A binder at this site must combine two kinds of chemistry: it has to pair with the acidic and amide side chains of exposed loops while covering the hydrophobic residues of neighboring strands. The target is a non-heme chloroperoxidase from Sphingobacterium, possibly just one domain of it.

Target sequence: MTERNFKSSKIRIGDISISYYIKSALTSEPTETIIFIHGFPFNKKTWKPQLESLADNVTGIAIDVRGHGNTTAGHGFFSVDVFAKDLVVFIKKLDLEQVTFMWYIHGRIYCT

Starting nanobody: QVQLVETGGGLVQAGGSLRLSCVASGGTSGISYMGWFRQAPGKERDFVAGIFLSNDKTYYQDSVKGRFTISRDNAKNTVYLQMNSLKPEDTAVYYCKASVRRFGGGFTIISVWGRGTLVTVSS

Predicted structure:
Amino acid sequence: MTERNFKSSKIRIGDISISYYIKSALTSEPTETIIFIHGFPFNKKTWKPQLESLADNVTGIAIDVRGHGNTTAGHGFFSVDVFAKDLVVFIKKLDLEQVTFMWYIHGRIYCT
Amino acid sequence: QVQLVETGGGLVQAGGSLRLSCVASGGTSGISYMGWFRQAPGKERDFVAGIFLSNDKTYYQDSVKGRFTISRDNAKNTVYLQMNSLKPEDTAVYYCKASVRRFGGGFTIISVWGRGTLVTVSS
């Protein structure tokens, strides 16, 4: 038993259903969570290699941003404010702790 | 490239105390978490205590709560495990572990382990 699998899931966040991959940590120690956020016009599949290579005590989540991939569009235009609110509710509903965001935009990685 | 070196192990009588140190060197700016594990003969390596460097939040295995304290010294890239009220069942090789963020060929987080230090608690 050498590799853990990630799986696809969905969760209701306000007026959208967020689609995400999750690879849960497999250790008794406390975990940290990395949320990977794709760039326009891509989707969560961009992060499959990173999800497959994570350390055992790291939970990896790759989301489809509002209106991308398998996440529904909801109402109105996408904006940074709407996306930030989506993330806050997402984190709360999944009860995530020690969260780091990784953004991949124009060939650059941003960490917040 | 991150390297971890544990020190402070040794022989101690039950009820005694030891302080373990783990010094991190190399590209230490990427370390997000450090922890202690232990492995007794014939058993699997078990979590003992851990600390997240961003907010100093600490975690302990139930069997060591109240007896062991994890702490760190940012200036020295060092994590400590103060072990008090030691029992024979605490006898093990103690390993330091770090979670290290890497940016090369894409983002990842890897685990780095020290070589371990032996703690023997005699009855």
């Amino acid at each position: 038993m050498t590799e853990r699998n990630f799986k696809s899931s969905k969760i209701r966040i306000g007026d959208i259903s967020i689609s995400y991959y999750i690879k849960s940590a497999l250790t008794s120690e406390p975990t940290e969570t990395i949320i990977f956020i794709h760039g326009f016009p891509f989707n969560k599949k961009t992060w499959k290699p990173q999800l497959e290579s994570l350390a055992d005590n790291v939970t990896g989540i790759a989301i489809d941003v509002r209106g991308h991939g398998n996440t529904t569009a909801g109402h109105g235009f996408f904006s940074v404010d709407v996306f930030a609110k989506d993330l806050v509710v997402f984190i709360k509903k999944l009860d995530l702790e020690q969260v780091t965001f990784m953004w991949y935009i124009h060939g650059r990685i941003y960490c917040t | 490239q991150v390297q971890l070196v544990e020190t402070g192990g040794g022989l101690v009588q039950a009820g005694g105390s030891l302080r373990l140190s783990c010094v991190a060197s190399g590209g230490t700016s990427g370390i997000s978490y450090m922890g202690w594990f232990r492995q007794a003969p014939g058993k699997e390596r078990d979590f003992v205590a851990g600390i997240f460097l961003s907010n100093d939040k600490t975690y302990y295995q139930d069997s060591v709560k109240g007896r062991f304290t994890i702490s760190r010294d940012n200036a020295k890239n060092t994590v400590y495990l103060q072990m008090n009220s030691l029992k024979p069942e605490d006898t093990a090789v103690y390993y330091c572990k770090a979670s290290v963020r890497r940016f090369g060929g894409g983002f990842t987080i890897i685990s780095v382990w020290g070589r371990g230090t032996l703690v023997t608690v005699s009855s």

All structures and outcomes here are computational predictions, presumably reasonable but not measured. Numbering runs sequentially along each chain rather than following an antibody scheme. Substitutions are always in the nanobody, and each variant is compared with its parent sequence, the best design so far.

## Variant 1

What does S32G+T108V+I110Y do to the starting design?

It is expected to reduce affinity. In the parent, S32 of CDR1 hydrogen bonds to target E32, while T108 and I110 of CDR3 graze target S53 and A55. The variant cannot be placed reliably; losing the serine hydroxyl is one possible cause.

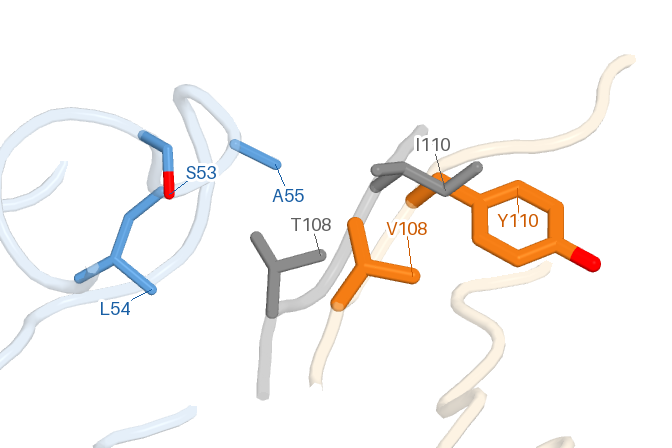
T108V and I110Y are shown near target S53, L54 and A55, with old side chains gray, new ones orange and target residues blue. These views use one predicted model apiece and draw its polar contacts as dashes; the text goes by what most predictions agree on, which may be fewer bonds.

## Variant 2

How does S99N+F107V, in CDR3, fare?

The pair is computed to be favorable and is carried forward. N99 keeps serine's hydrogen bond to target N57 and adds one to target E32, as an amide can bridge partners. V107 gives up phenylalanine's contacts with target I34 and F36, resting against target M102 and I109. Either substitution could supply the gain.

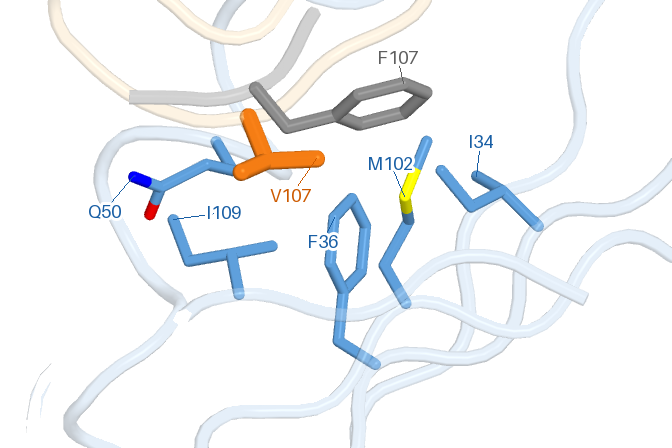
F107V is shown among target I34, F36, M102 and I109.

## Variant 3

What follows from S32T+Y33L+R101N?

A large drop in affinity is expected, and no dependable complex emerges. Leucine cannot reproduce the hydrogen bond from CDR1's Y33 to target E29. The bonds from S32 to target E32 and from CDR3's R101 to target T100 may also suffer.

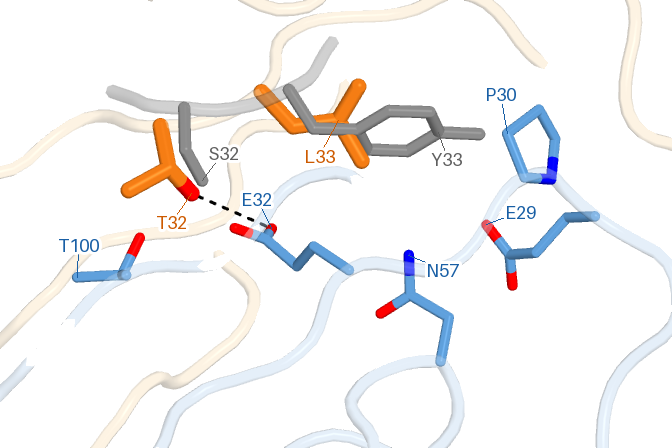
Y33L and S32T appear beside target E29, P30 and E32.

## Variant 4

Does F52H+S54H+K97T help or hurt?

It is computed to be strongly unfavorable, leaving the binding geometry uncertain. In the parent's CDR2, F52 lies against target P30, T31, E32 and Q98, and S54 hydrogen bonds to that glutamine. K97 of CDR3 forms a salt bridge with target E29 and a hydrogen bond with target N57. Short, neutral threonine cannot supply that bridge, which may contribute.

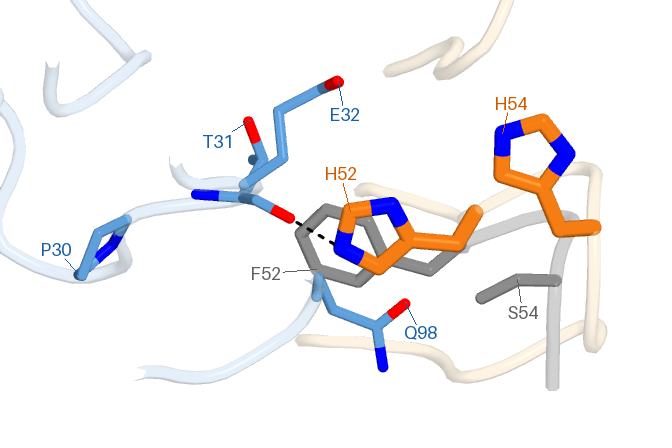
F52H and S54H are shown with target P30, T31, E32 and Q98.

## Variant 5

What is the effect of K97E+S111M?

This variant is expected to reduce affinity sharply and has no reliable placement. S111 only brushes target A55, so the likelier cause is the charge reversal, which would put a carboxylate beside target E29.

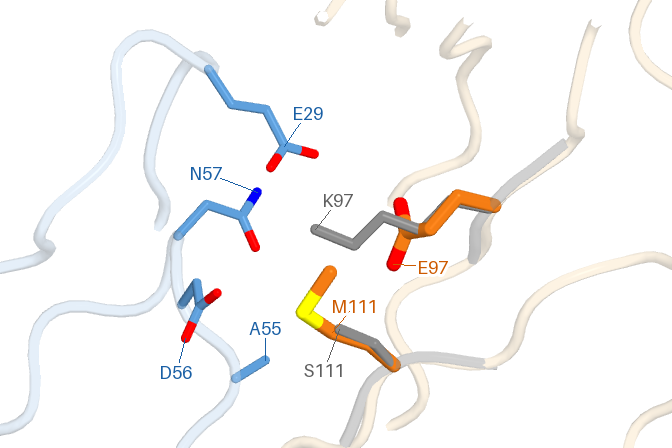
S111M and K97E, overlaid on the parent's pose, appear near target E29, A55, D56 and N57.

## Variant 6

How does N99L+V107L compare with the parent sequence?

It is computed to be highly unfavorable, with no well-defined complex. Leucine resembles N99 in size but cannot hydrogen bond to target E32 and N57. The larger L107 might also fit less well against target M102 and I109, although the starting design accommodates phenylalanine there.

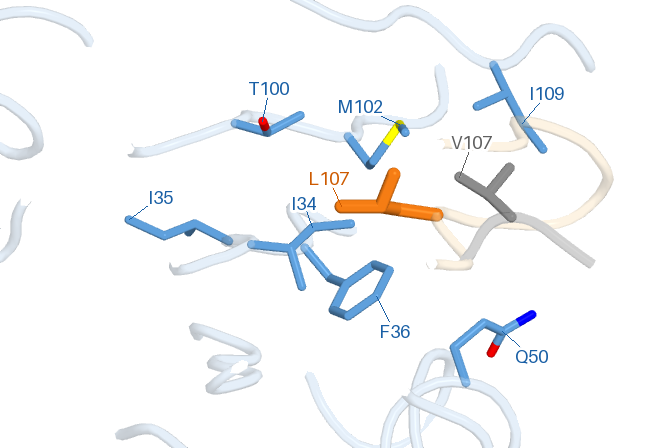
V107L is superimposed on the parent's pose near target I34, F36, M102 and I109.

## Variant 7

What happens with G30S+L53W+R102T, one substitution in each CDR?

The combination is expected to enhance affinity and becomes the parent sequence. Binder positions 30 and 53 make no persistent target contact before or after, and T102 gains only a glancing one with target M102. These contacts do not explain the improvement.

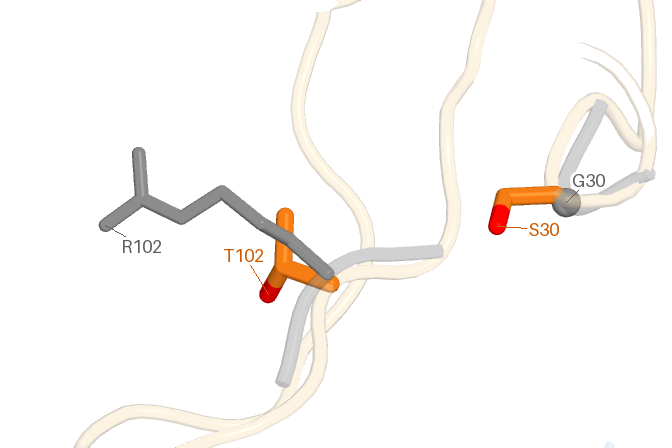
R102T and G30S are shown, with no target residue near enough to draw.

## Variant 8

Where does Y59V+R101N lead?

The result is computed to be very unfavorable. V59 in CDR2 still meets target P30, and N101 still meets target M102, but the hydrogen bond to target T100 disappears. Binder F52, N55 and F103 also lose contacts with target E32, Q98 and M102, respectively. These scattered losses apparently outweigh a new salt bridge from binder K57 to target E97.

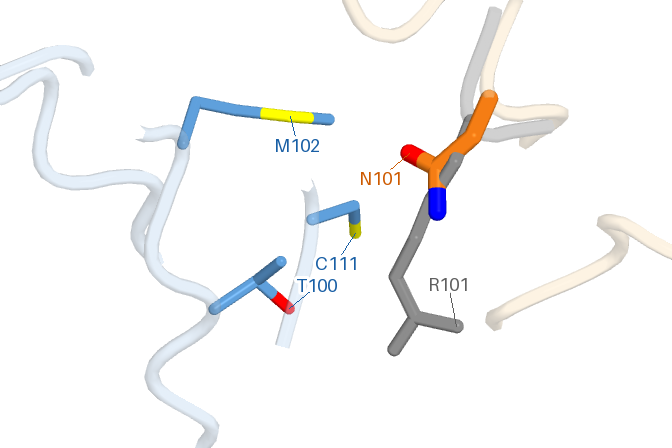
R101N is shown with target T100, M102 and C111.

## Variant 9

How does G104D+T108G, in CDR3, affect binding?

Enhanced affinity is expected, and both substitutions are kept. Binder position 104 has no lasting contact either way. T108 lies against target Q50 and hydrogen bonds to its backbone, whereas G108 lightly touches target I34, F36, L54 and M102. Glycine may let the loop settle toward this hydrophobic patch, though its effect is not isolated.

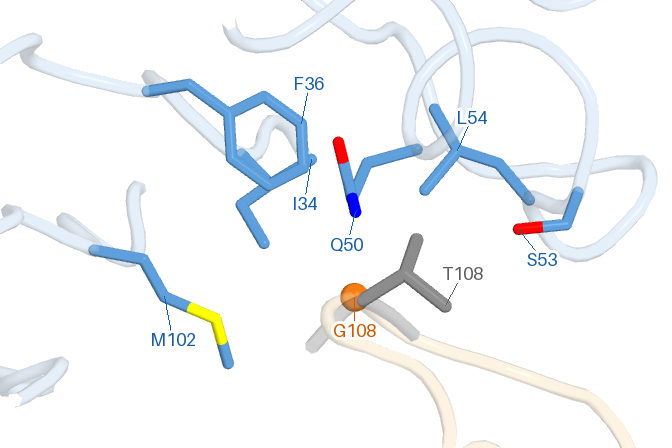
T108G appears among target I34, F36, Q50, L54 and M102.

## Variant 10

What comes of G108T+S111D?

The pair is computed to be markedly unfavorable. The restored threonine skims the hydrophobic patch and target Q50 and S53 without regaining its hydrogen bond. D111 packs against target A55 but sits close to target D56, so charge repulsion plausibly contributes.

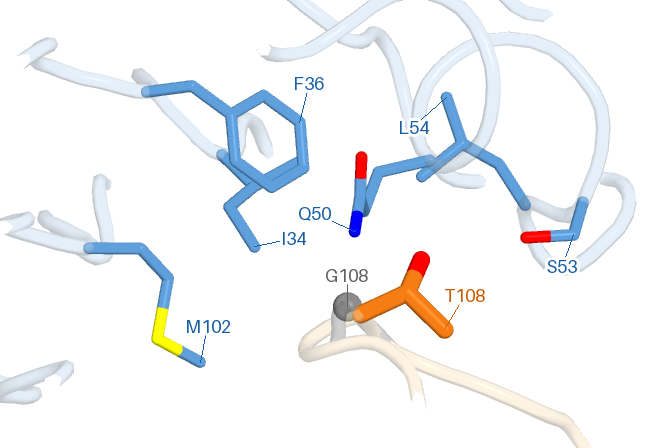
G108T is shown near target I34, F36, Q50, S53, L54 and M102.

## Variant 11

Which way does K97W+F103Q shift affinity?

It is expected to reduce it greatly, and the complex is poorly defined. Tryptophan cannot replace lysine's salt bridge to target E29, and polar glutamine probably suits target M102 and C111 less well than the ring of CDR3's F103 does.

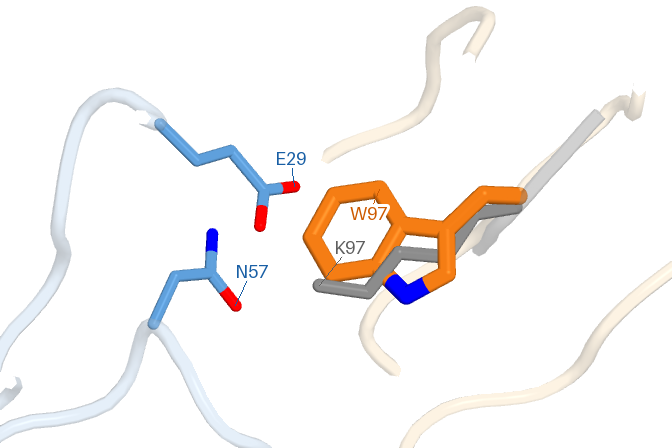
K97W, laid onto the parent's pose, is shown with target E29 and N57.

## Variant 12

How does Y33T+N55S perform?

A strongly unfavorable effect is computed, with no trustworthy arrangement. In the parent, Y33 covers target E29 and P30 and hydrogen bonds to the glutamate, while N55 of CDR2 bonds to target Q98. Both replacements carry hydroxyls but may lack the reach.

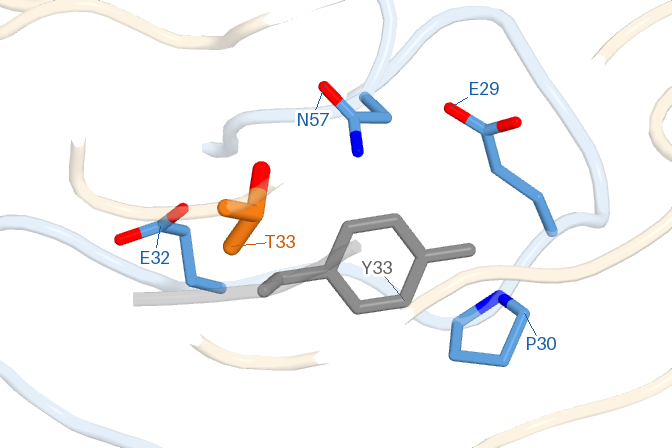
Y33T appears with target E29, P30, E32 and N57.

## Variant 13

What should one expect of S54A+R101Y+I109M?

Affinity is expected to fall steeply. A54 loses the hydrogen bond to target Q98. Y101 keeps the bond to target T100 and adds packing there and on target M102 and C111, perhaps displacing binder F103, which leaves M102. In CDR3, M109 retains isoleucine's contacts with target E32, I34 and V58 and its backbone bond to target A55. With so much preserved, the contacts only partly explain the loss.

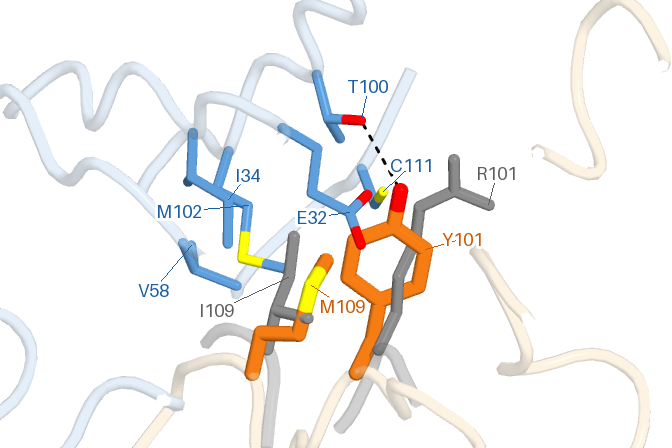
I109M and R101Y are shown with target I34, V58, T100, M102 and C111.

## Variant 14

Is S32Q+S111V a gain or a loss?

It is computed to be severely unfavorable and yields no convincing binding mode. Glutamine may be too long to reproduce serine's hydrogen bond to target E32. S111 makes only faint contact with target A55, but a cost from valine cannot be excluded.

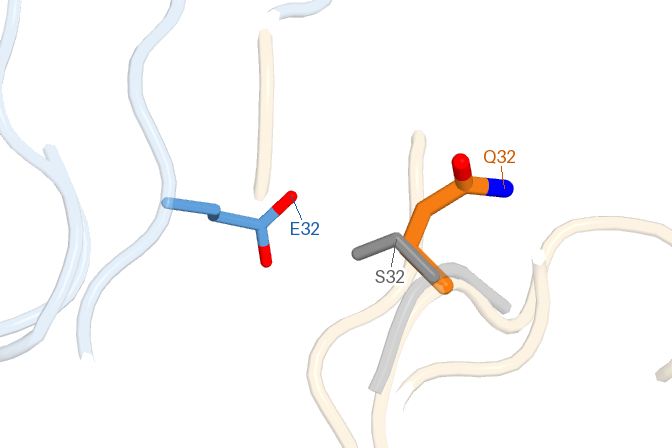
S32Q is shown beside target E32.

## Variant 15

What results from Y33H+N55D+R101N?

Much lower affinity is expected, and the nanobody's position is unresolved. The original residues hydrogen bond to target E29, Q98 and T100, respectively. The replacements remain polar, but H33 and N101 are shorter, and D55 adds negative charge at an already acidic site; any of these could matter.

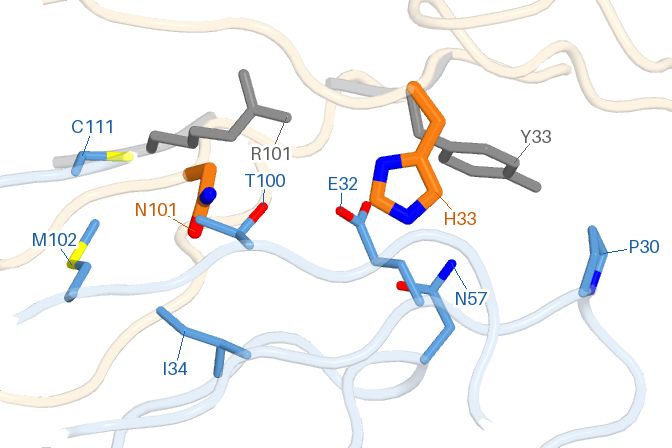
Y33H and R101N are overlaid on the parent's pose near target P30, E32, T100 and M102.

## Variant 16

How does the design respond to Y33F+S54R+N55I?

The set is computed to be highly unfavorable. F33 stays against target P30 but loses tyrosine's hydrogen bond and packing with target E29, and binder K97 stops packing there too. Both hydrogen bonds to target Q98 vanish: I55 merely rests on it, and R54 grazes target T112. Nonpolar contact seems a poor replacement for these bonds.

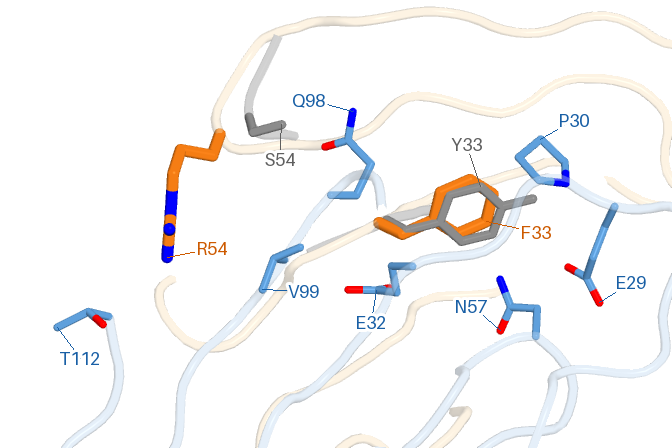
Y33F and S54R appear with target E29, P30, Q98 and T112.

## Variant 17

What does K97Y+G108V bring?

It is expected to reduce affinity substantially, with no credible pose. Like every replacement tried for K97, tyrosine removes the positive charge facing target E29. Valine may also crowd the loop where glycine approaches target I34, F36 and L54.

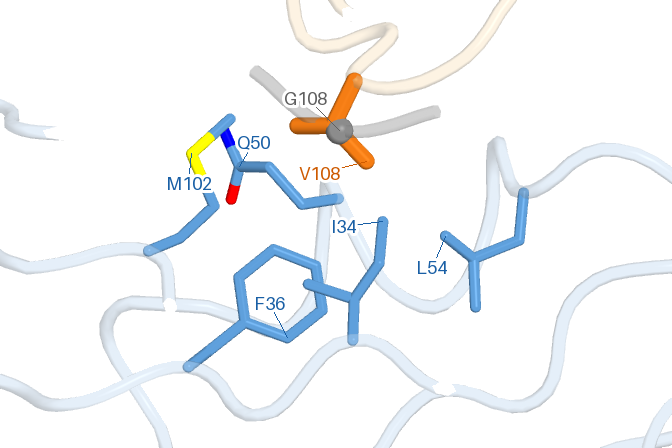
G108V is shown among target I34, F36, Q50, L54 and M102.

## Variant 18

How does N99R+F103V+G108T turn out?

It is computed to be very unfavorable, and its contacts cannot be assigned confidently. Despite its complementary charge, arginine may be too long to bridge target E32 and N57 as N99 does. Valine offers target M102 and C111 less surface, and threonine restricts the loop more than glycine.

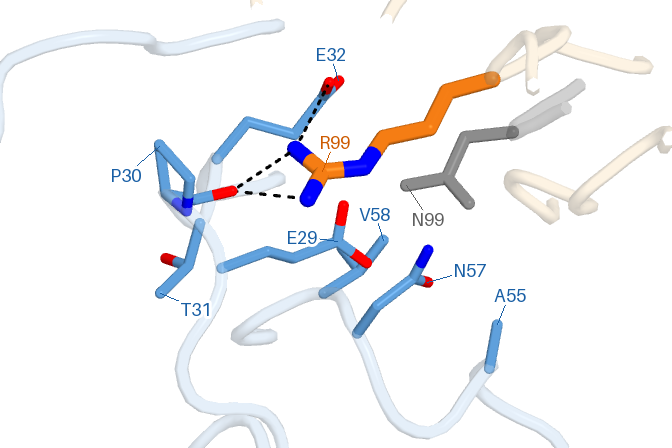
N99R is shown near target E29, E32, A55 and N57.

## The resulting design

Variant 9 is the best overall. It carries G30S+L53W+S99N+R102T+G104D+F107V+T108G and is computed to be far more favorable than the start, with moderate confidence in the predicted interface.

Final sequence: QVQLVETGGGLVQAGGSLRLSCVASGGTSSISYMGWFRQAPGKERDFVAGIFWSNDKTYYQDSVKGRFTISRDNAKNTVYLQMNSLKPEDTAVYYCKANVRTFDGGVGIISVWGRGTLVTVSS

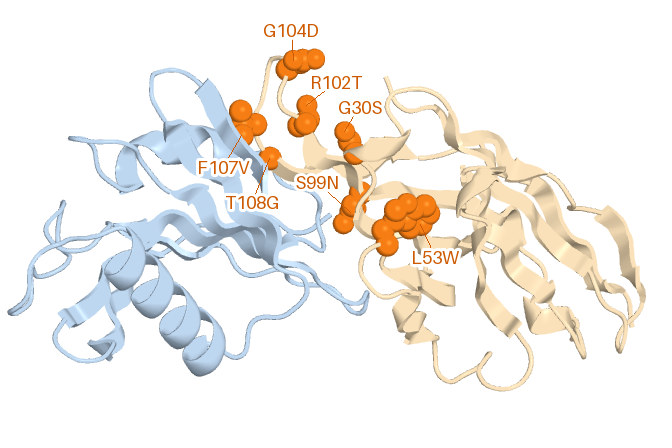
The whole final complex shows the target in pale blue, the binder in pale orange and side chains that differ from the start as orange spheres.

## What this target wants

On the polar side, the predictions favor hydrogen bond donors of suitable length: positive K97 and aromatic Y33 for target E29, small S32 for target E32, N99 between target E32 and N57, S54 and N55 for target Q98, and R101 for target T100. The binder's aromatic F37, F47, F52 and Y59 surround the target loop containing E29 and P30.

On the hydrophobic side, they favor binder F103 and compact V107 around target M102, glycine at binder position 108, and binder I109 against target I34 and V58, with its backbone bonded to target A55.

The predictions disfavor variants that remove K97's positive charge, replace Y33, strip out the hydrogen bond donors or place an acid near target D56. Because every variant combines substitutions, these preferences at individual positions remain inferences.